The target was an ArpU family transcriptional regulator, possibly a single domain of it.

Target sequence: MNDLGLLYSDDQVNAAITESQKILKSYRQLKVLKKIKFPNIKSPTFSDMPRGGNGKVDSHLSAYINVISRIEQIERCVARCELLQSIILQHKYLDDTTYPQWKLAEMSGYSVRRYNDYLNSALLQFASAYRVL

Starting minibinder: MTAAEMAARLRRILEKYGDKLDPDLRAIIRMNASAAEYNVEKGTEDENIEEIYAIVMEAFYEQREESSDDDEDEEDEQ

Predicted complex (target, then binder):
């Protein structure tokens, strides 16, 4: 029984973990998209957005805001985890460098089993933060 | 700061204080040192290195204050 077994079934816990993995796996792609499609970090179109109505300008602004918002939401959710768990998620999903799973466990100094328990805990903490944010 | 410099600083902490650190803090420090070493080996950079280092060092200093370790006066680098 995992840490949430008092209130949730194993299926609900596994679904939360799977949802977190899907969201976190998108982070690197979002960062690439931000860099390629919106190379200027300032947001002049956001602040001085013309009312041009419902044309392509609105669609472009919406895409930019959506990418930025998703990146920031993921970063905030990771930051709301306990420190060890946030570091685990940072290196697994958020770093530009991709590490093999065996390397991540080795880096922690924990057994593979204990590292995986912490990773699952981190994914659950992320899911909890993400559903509130 | 460079990945090599961060790795060196964190490895020194692990060598000096290893078994005196809370196990979770030791893992945090070890993971970040190892990640920095991997980046040096691969010739890659992560954009958050200084922010992560600051967070790790804050946690380290907080733990030292609570622990009141008797080894806090080490002077190997004088």
């Amino acid at each position: 029984m995992n840490d949430l077994g008092l209130l949730y079934s194993d299926d609900q816990v596994n679904a939360a973990i799977t949802e977190s993995q899907k969201i976190l796996k998108s982070y690197r792609q979002l960062k690439v998209l931000k860099k390629i499609k919106f190379p200027n970090i300032k947001s002049p179109t956001f602040s001085d957005m013309p009312r041009g109505g419902n044309g392509k300008v609105d669609s472009h602004l919406s895409a930019y805001i959506n990418v930025i918002s998703r990146i920031e939401q993921i970063e905030r959710c990771v930051a709301r985890c306990e420190l060890l768990q946030s570091i685990i998620l940072q290196h697994k999903y958020l770093d530009d460098t991709t590490y093999p799973q065996w390397k991540l466990a080795e880096m922690s100094g924990y057994s593979v089993r204990r590292y995986n328990d912490y990773l699952n805990s981190a994914l659950l903490q992320f899911a909890s933060a993400y559903r509130v944010l | 700061m460079t990945a090599a410099e961060m790795a060196a600083r964190l490895r020194r902490i692990l060598e000096k204080y290893g078994d005196k650190l809370d196990p979770d803090l030791r893992a945090i420090i070890r993971m970040n040192a190892s990640a920095a070493e991997y980046n040096v080996e691969k010739g890659t950079e992560d954009e958050n290195i200084e922010e992560i280092y600051a967070i790790v060092m804050e946690a380290f200093y907080e733990q030292r204050e609570e622990s009141s370790d008797d080894d806090e006066d080490e002077e190997d680098e004088q």

Every structure and every effect on binding described here was computed rather than measured.

We begin with E45D, in a binder loop where the glutamate only grazed the target's D96. Predicted binding by this candidate trailed that of the starting design. The aspartate grazed D96 too, so the contacts did not explain the loss, and E45 stayed.

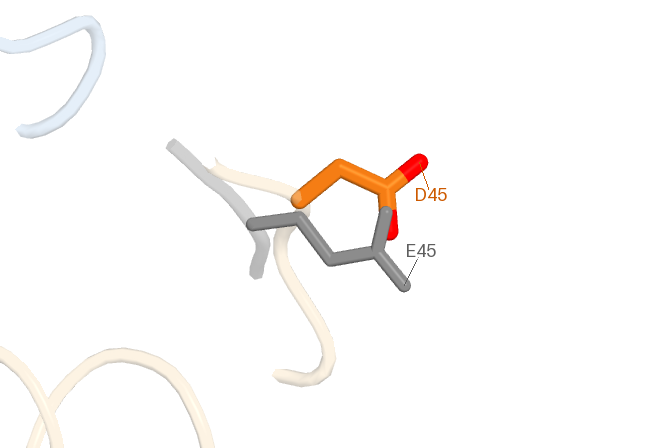
E45D, with the old side chain in gray and the new in orange; target residues, blue in these close-ups, are too distant to appear here. Throughout, dashed lines are the polar contacts of just the one model drawn; some don't hold up in repeat predictions, and the text doesn't count them.

Next came N39H in the binder's second helix, where the asparagine hydrogen-bonded to T97 in a target loop. The predicted consequence was weakened binding. Histidine lost that bond and merely brushed the target's D95. Its larger ring probably could not put a polar atom where the amide had, and N39 was retained.

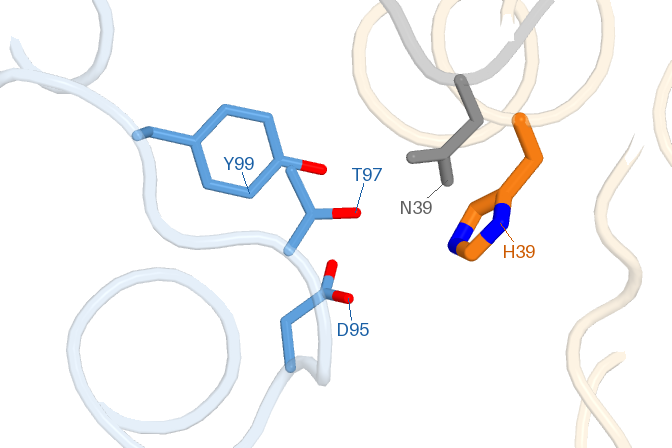
N39H with target residues D95, T97 and Y99.

R30L+Y38N changed the same helix. R30 had hydrogen-bonded to the backbone of target E106 and M107 and rested against M107 and G109, while Y38 lay against T97, Y99 and K103. Basically, the pair pushed predicted binding downward, and it was dropped. N38 kept Y99 and hydrogen-bonded to T97, but L30 kept only the contact with M107. A leucine side chain cannot donate hydrogen bonds, a plausible cost, although the smaller residue at 38 may also have mattered.

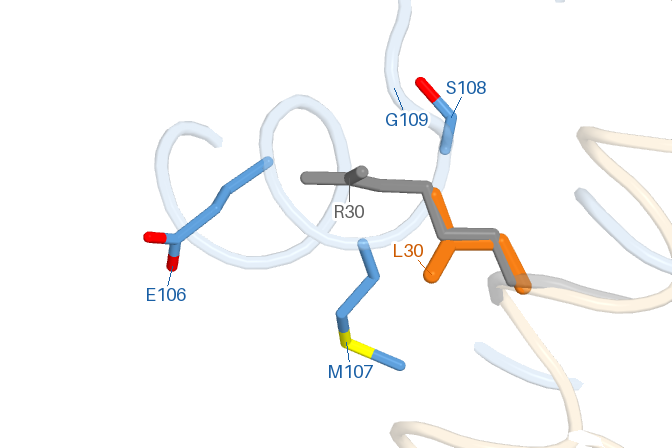
R30L with target residues E106, M107, S108 and G109.

R30K+T44I replaced that same backbone-binding arginine, along with a loop threonine that hydrogen-bonded to the target's T97. The model suggested that this greatly hindered recognition of the target, so neither substitution was kept. K30 touched only G109, and I44 hardly reached T97. Lysine preserved the charge, but perhaps could not replace arginine's broad array of donors. With hydrogen bonds lost at both positions, the blame could not be assigned.

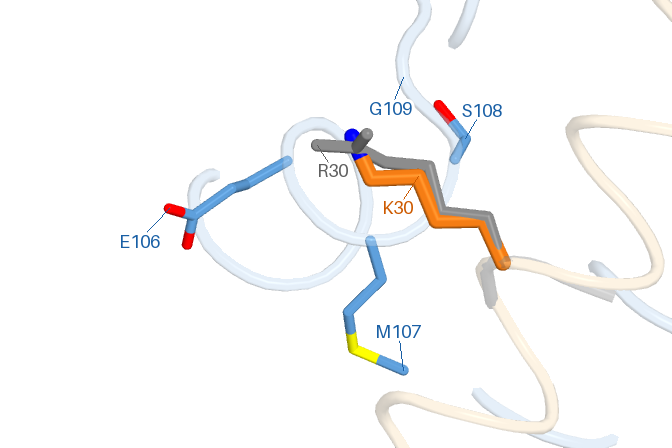
R30K with target residues E106, M107, S108 and G109.

In A27K+I55L, the binder's alanine had sat against target Y110, and its third-helix isoleucine had just brushed L83. For this candidate, the interface was predicted to bind far worse, and it was set aside. No reliable binding arrangement emerged. A long, charged lysine may not have fitted the alanine's space, though I55L was not tested separately.

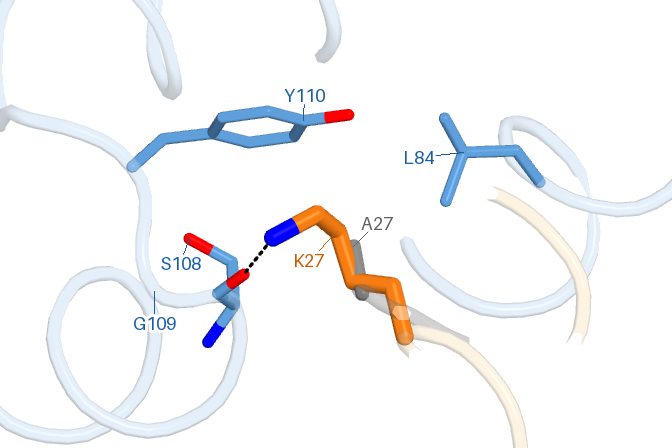
A27K with target residues L84, S108, G109 and Y110.

A35P+N39D altered two second-helix residues, one resting on the target's Y99 and the other hydrogen-bonded to T97. Taken as a whole, this candidate might well bind far less tightly than the starting design, according to the prediction, and it went no further. The binder settled in a different pose, where P35 had no consistent contact and D39 grazed target K42. Proline lacks the backbone NH that a helix relies on, so distortion was one possible cause.

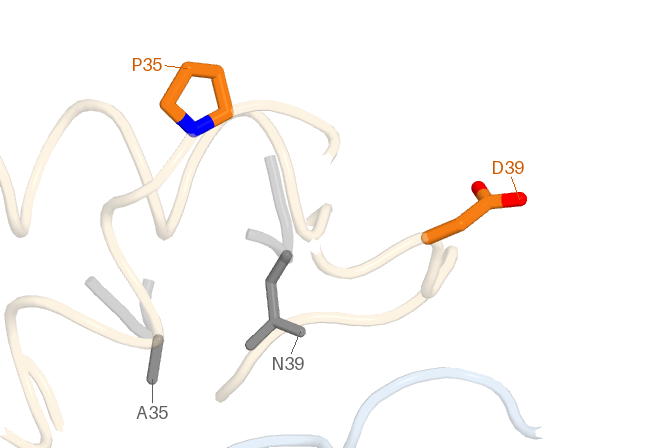
A35P+N39D, with the old binder laid onto the new pose and no target residue near enough to draw.

Now consider D24E+Y38H. The binder's D24 had touched target L84 and hydrogen-bonded to Y110 and Y118, and Y38 had lain against T97, Y99 and K103. Predicted binding surpassed that of the starting design, making this the best design so far. E24 kept L84 and both leaned on and hydrogen-bonded to Y118, while H38 retained T97 and Y99. Glutamate's extra methylene may have improved packing, but either substitution could have been responsible. The gain came even though binder residues 23 and 24 lost their hydrogen bonds to Y110, and R30 its packing against M107.

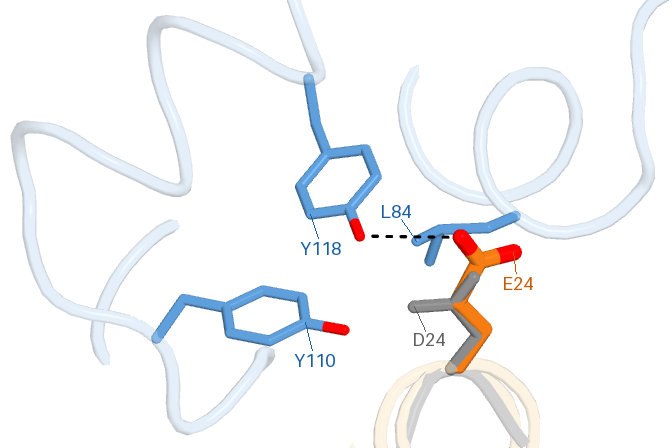
D24E with target residues L84, Y110 and Y118.

On that new background came M31S+E47D. The binder's M31 had nestled among target I87, I88, H91, M107 and S108, and its E47 had formed a salt bridge with target K31. The computed consequence was greatly weakened binding, and both were discarded. The model could not place the binder with confidence. Serine would likely leave a largely hydrophobic pocket unfilled, and the shorter aspartate might fall short of the lysine.

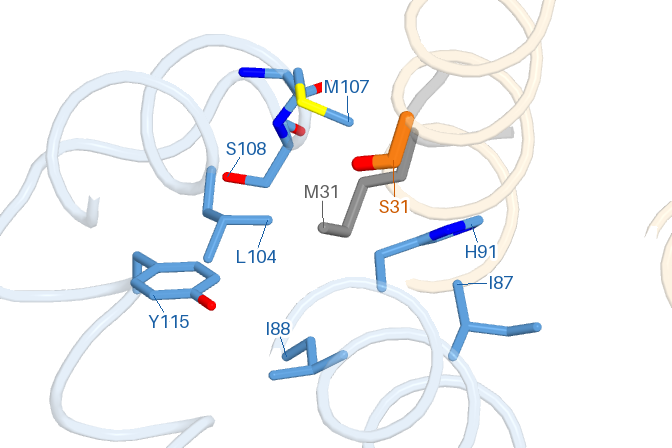
M31S laid onto the earlier design's pose, with target residues including I87, I88, H91 and M107.

N32V+D46E replaced an asparagine that touched target I87 and hydrogen-bonded to H91, and a loop aspartate close to the like-charged target D95. Basically, this sent predicted binding sharply downward, so the pair was dropped. There was no dependable pose to inspect. Valine's side chain could not have kept the hydrogen bond, and glutamate would have preserved the charge repulsion, but their separate effects were unknown.

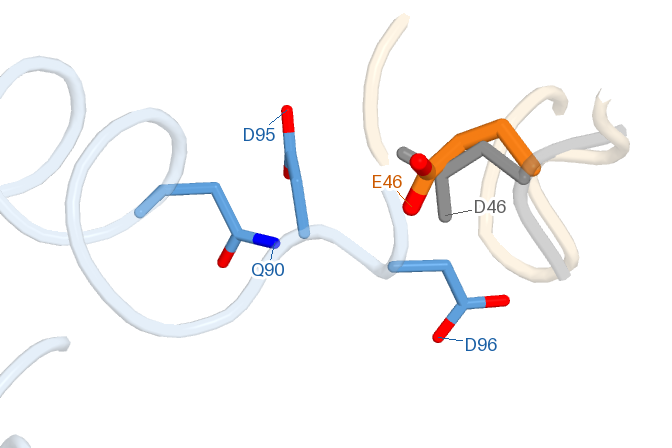
D46E laid onto the earlier design's pose, with target residues Q90, D95 and D96.

E24D+I28A shortened two second-helix side chains. E24 had engaged target L84 and Y118, and I28 had covered L83, L84 and I87. The model suggested that the pair strongly hindered recognition, and it was not adopted. D24 kept only L84, while A28 kept L83 and I87. Losing the hold on Y118, thinning the hydrophobic contact, or both could have explained it.

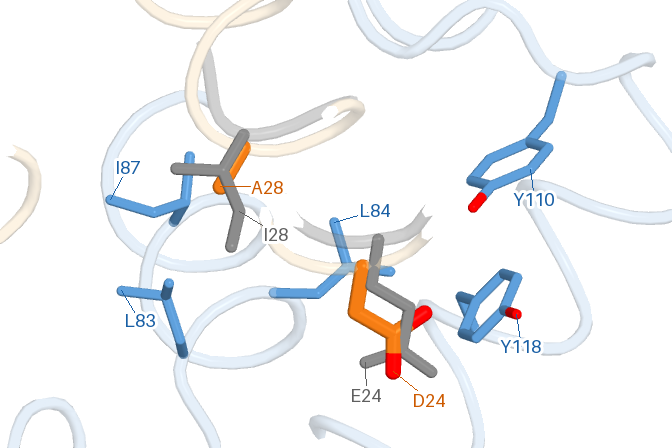
E24D+I28A with target residues L83, L84, I87, Y110 and Y118.

I52Q stood alone, in the binder's third helix, where isoleucine had rested against the target's Q90. For this candidate, the interface was predicted to bind better, and it became the best design so far. Q52 hydrogen-bonded to Q90. An amide, able both to donate and to accept, seemed to suit this polar neighbor better than a hydrocarbon did.

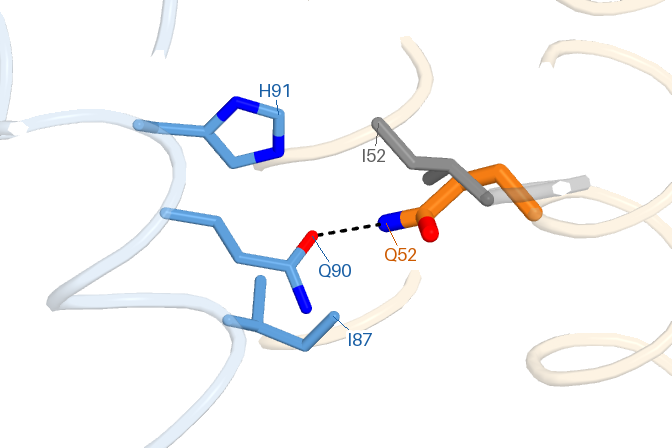
I52Q with target residues I87, Q90 and H91.

E24D+I49L again shortened the glutamate that held target L84 and Y118, now with a change to a third-helix isoleucine that had no lasting target contact. By the prediction, this candidate might well bind less tightly than the best design so far, which therefore stood. D24 touched L84 and hydrogen-bonded to both Y110 and Y118, but no longer packed against Y118, and L49 remained out of steady contact. Elsewhere, the binder's D46 approached the like-charged target D96, and its A35 lost H91. Both returns to aspartate had now fared worse, hinting that glutamate's packing mattered more than an extra hydrogen bond, although neither was a single substitution.

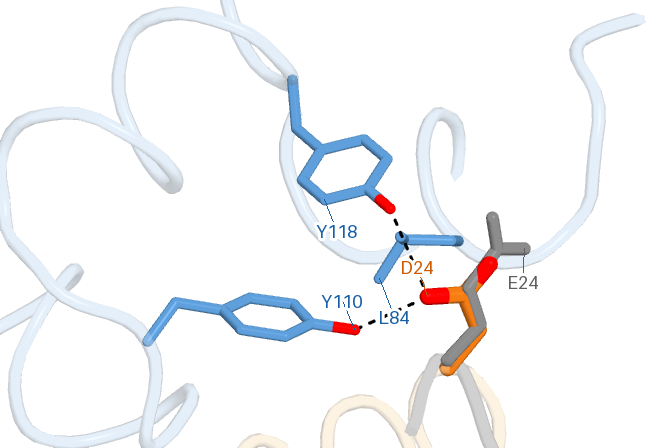
E24D with target residues L84, Y110 and Y118.

I28A+T44I combined two substitutions seen earlier. I28 had covered target L83, L84 and I87, while T44 by now made no steady contact. Predicted binding exceeded that of the best design so far, and both were carried forward. A28 still reached all three residues, and I44 grazed T97. The binder's L25 gained L83 and its A27 gained L84, although E24 came near the target's acidic E82. Alanine may have let the helix settle closer, but neither substitution could be credited alone. Each had earlier belonged to a much poorer pair, so context evidently mattered.

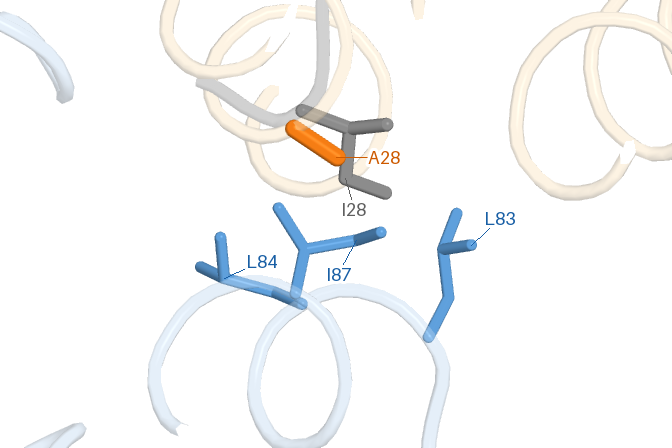
I28A with target residues L83, L84 and I87.

A28R then replaced the alanine facing the target's L83, L84 and I87. The predicted consequence was greatly weakened binding, so A28 stayed. The pose changed, leaving R28 against target M107 and near the positive K103. A hydrophobic patch that had accepted both isoleucine and alanine apparently could not accommodate a long, charged side chain.

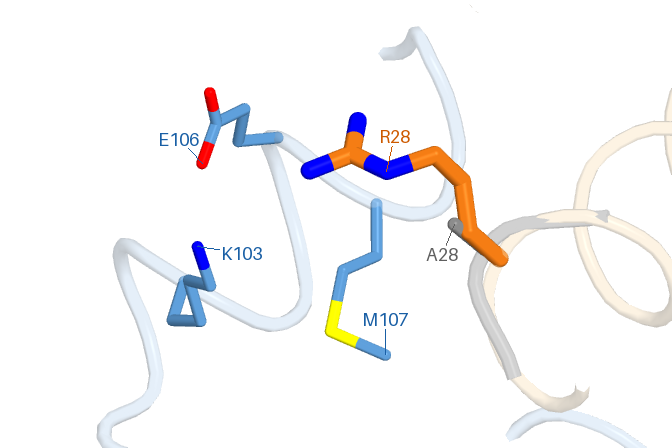
A28R, with the old binder laid onto the new pose, and target residues K103, E106 and M107.

In A27V+M31L, the binder's alanine had touched target L84 and Y110, and its methionine had filled the pocket of I87, I88, H91, M107 and S108. Basically, predicted binding went nowhere, and the best design so far was kept. V27 added S108, while L31 gave up I88 and H91. The binder's R30 also gained S108 but lost its bond to E106, and A28 lost L84. Gains and losses may have cancelled, or both sites may simply tolerate modest hydrophobic exchanges.

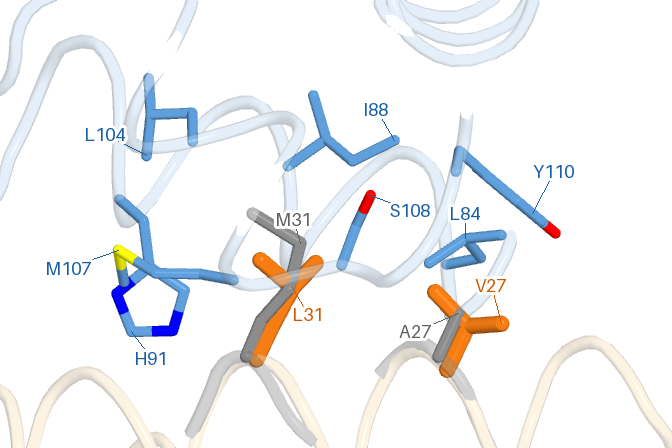
A27V+M31L with target residues including L84, I88, H91, M107, S108 and Y110.

M31E+D46K replaced that pocket methionine, together with the binder aspartate that sat near target D95 and D96, touching D96 and hydrogen-bonding to its backbone. The model suggested that this severely hindered recognition, and it was not kept. No trustworthy pose was found. Lysine might have complemented the acidic loop, but burying a carboxylate at 31 was probably costly enough to mask any benefit.

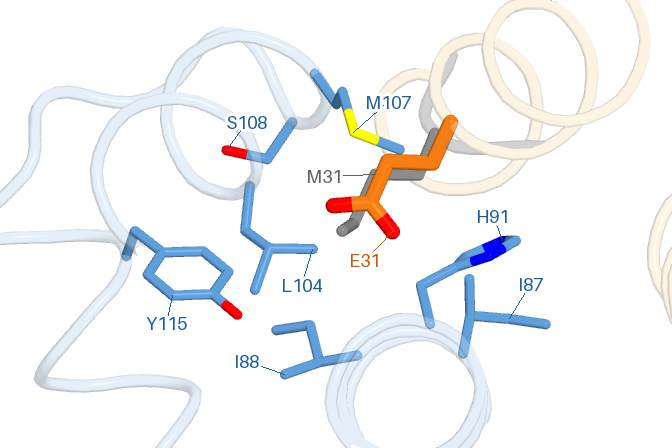
M31E laid onto the earlier design's pose, with target residues including I87, I88, H91 and M107.

The best design overall carried D24E+I28A+Y38H+T44I+I52Q. It had a confidently modelled interface and was predicted to bind far better than the start.

Final sequence: MTAAEMAARLRRILEKYGDKLDPELRAAIRMNASAAEHNVEKGIEDENIEEQYAIVMEAFYEQREESSDDDEDEEDEQ

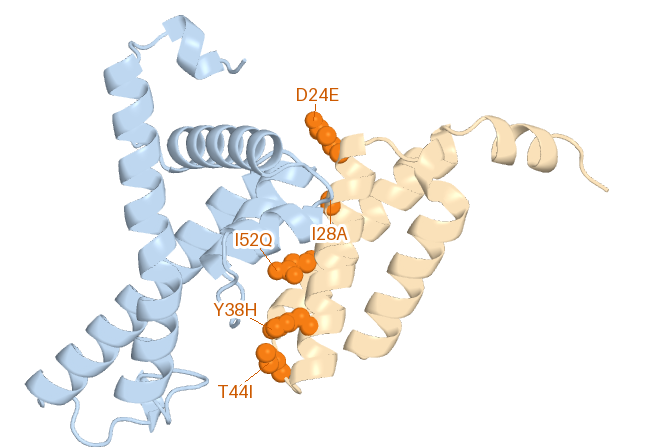
The final complex, with the target in pale blue, the binder in pale orange and the side chains that differ from the start as orange spheres.

So what did this target want? The predictions favored a binder helix presenting a nonpolar face to target L83, L84, I87 and M107. That meant methionine, or perhaps leucine, at binder position 31, alanine or valine at 27, and a nonpolar residue at 28, alanine in the best design. Around that core, they favored E24 against target Y118, R30 on the backbone of E106 and M107, N32 at H91, and a ring at 38 against T97 and Y99. From the third helix, Q52 supplied a polar partner for target Q90, and E47 a salt bridge to target K31. The predictions argued against charge at binder positions 27, 28 and 31, serine in place of M31, proline at 35 and histidine at 39, and even the mild E45D was disfavored. Much of this rested on paired substitutions, with the most direct evidence favoring glutamine at 52 and opposing arginine at 28.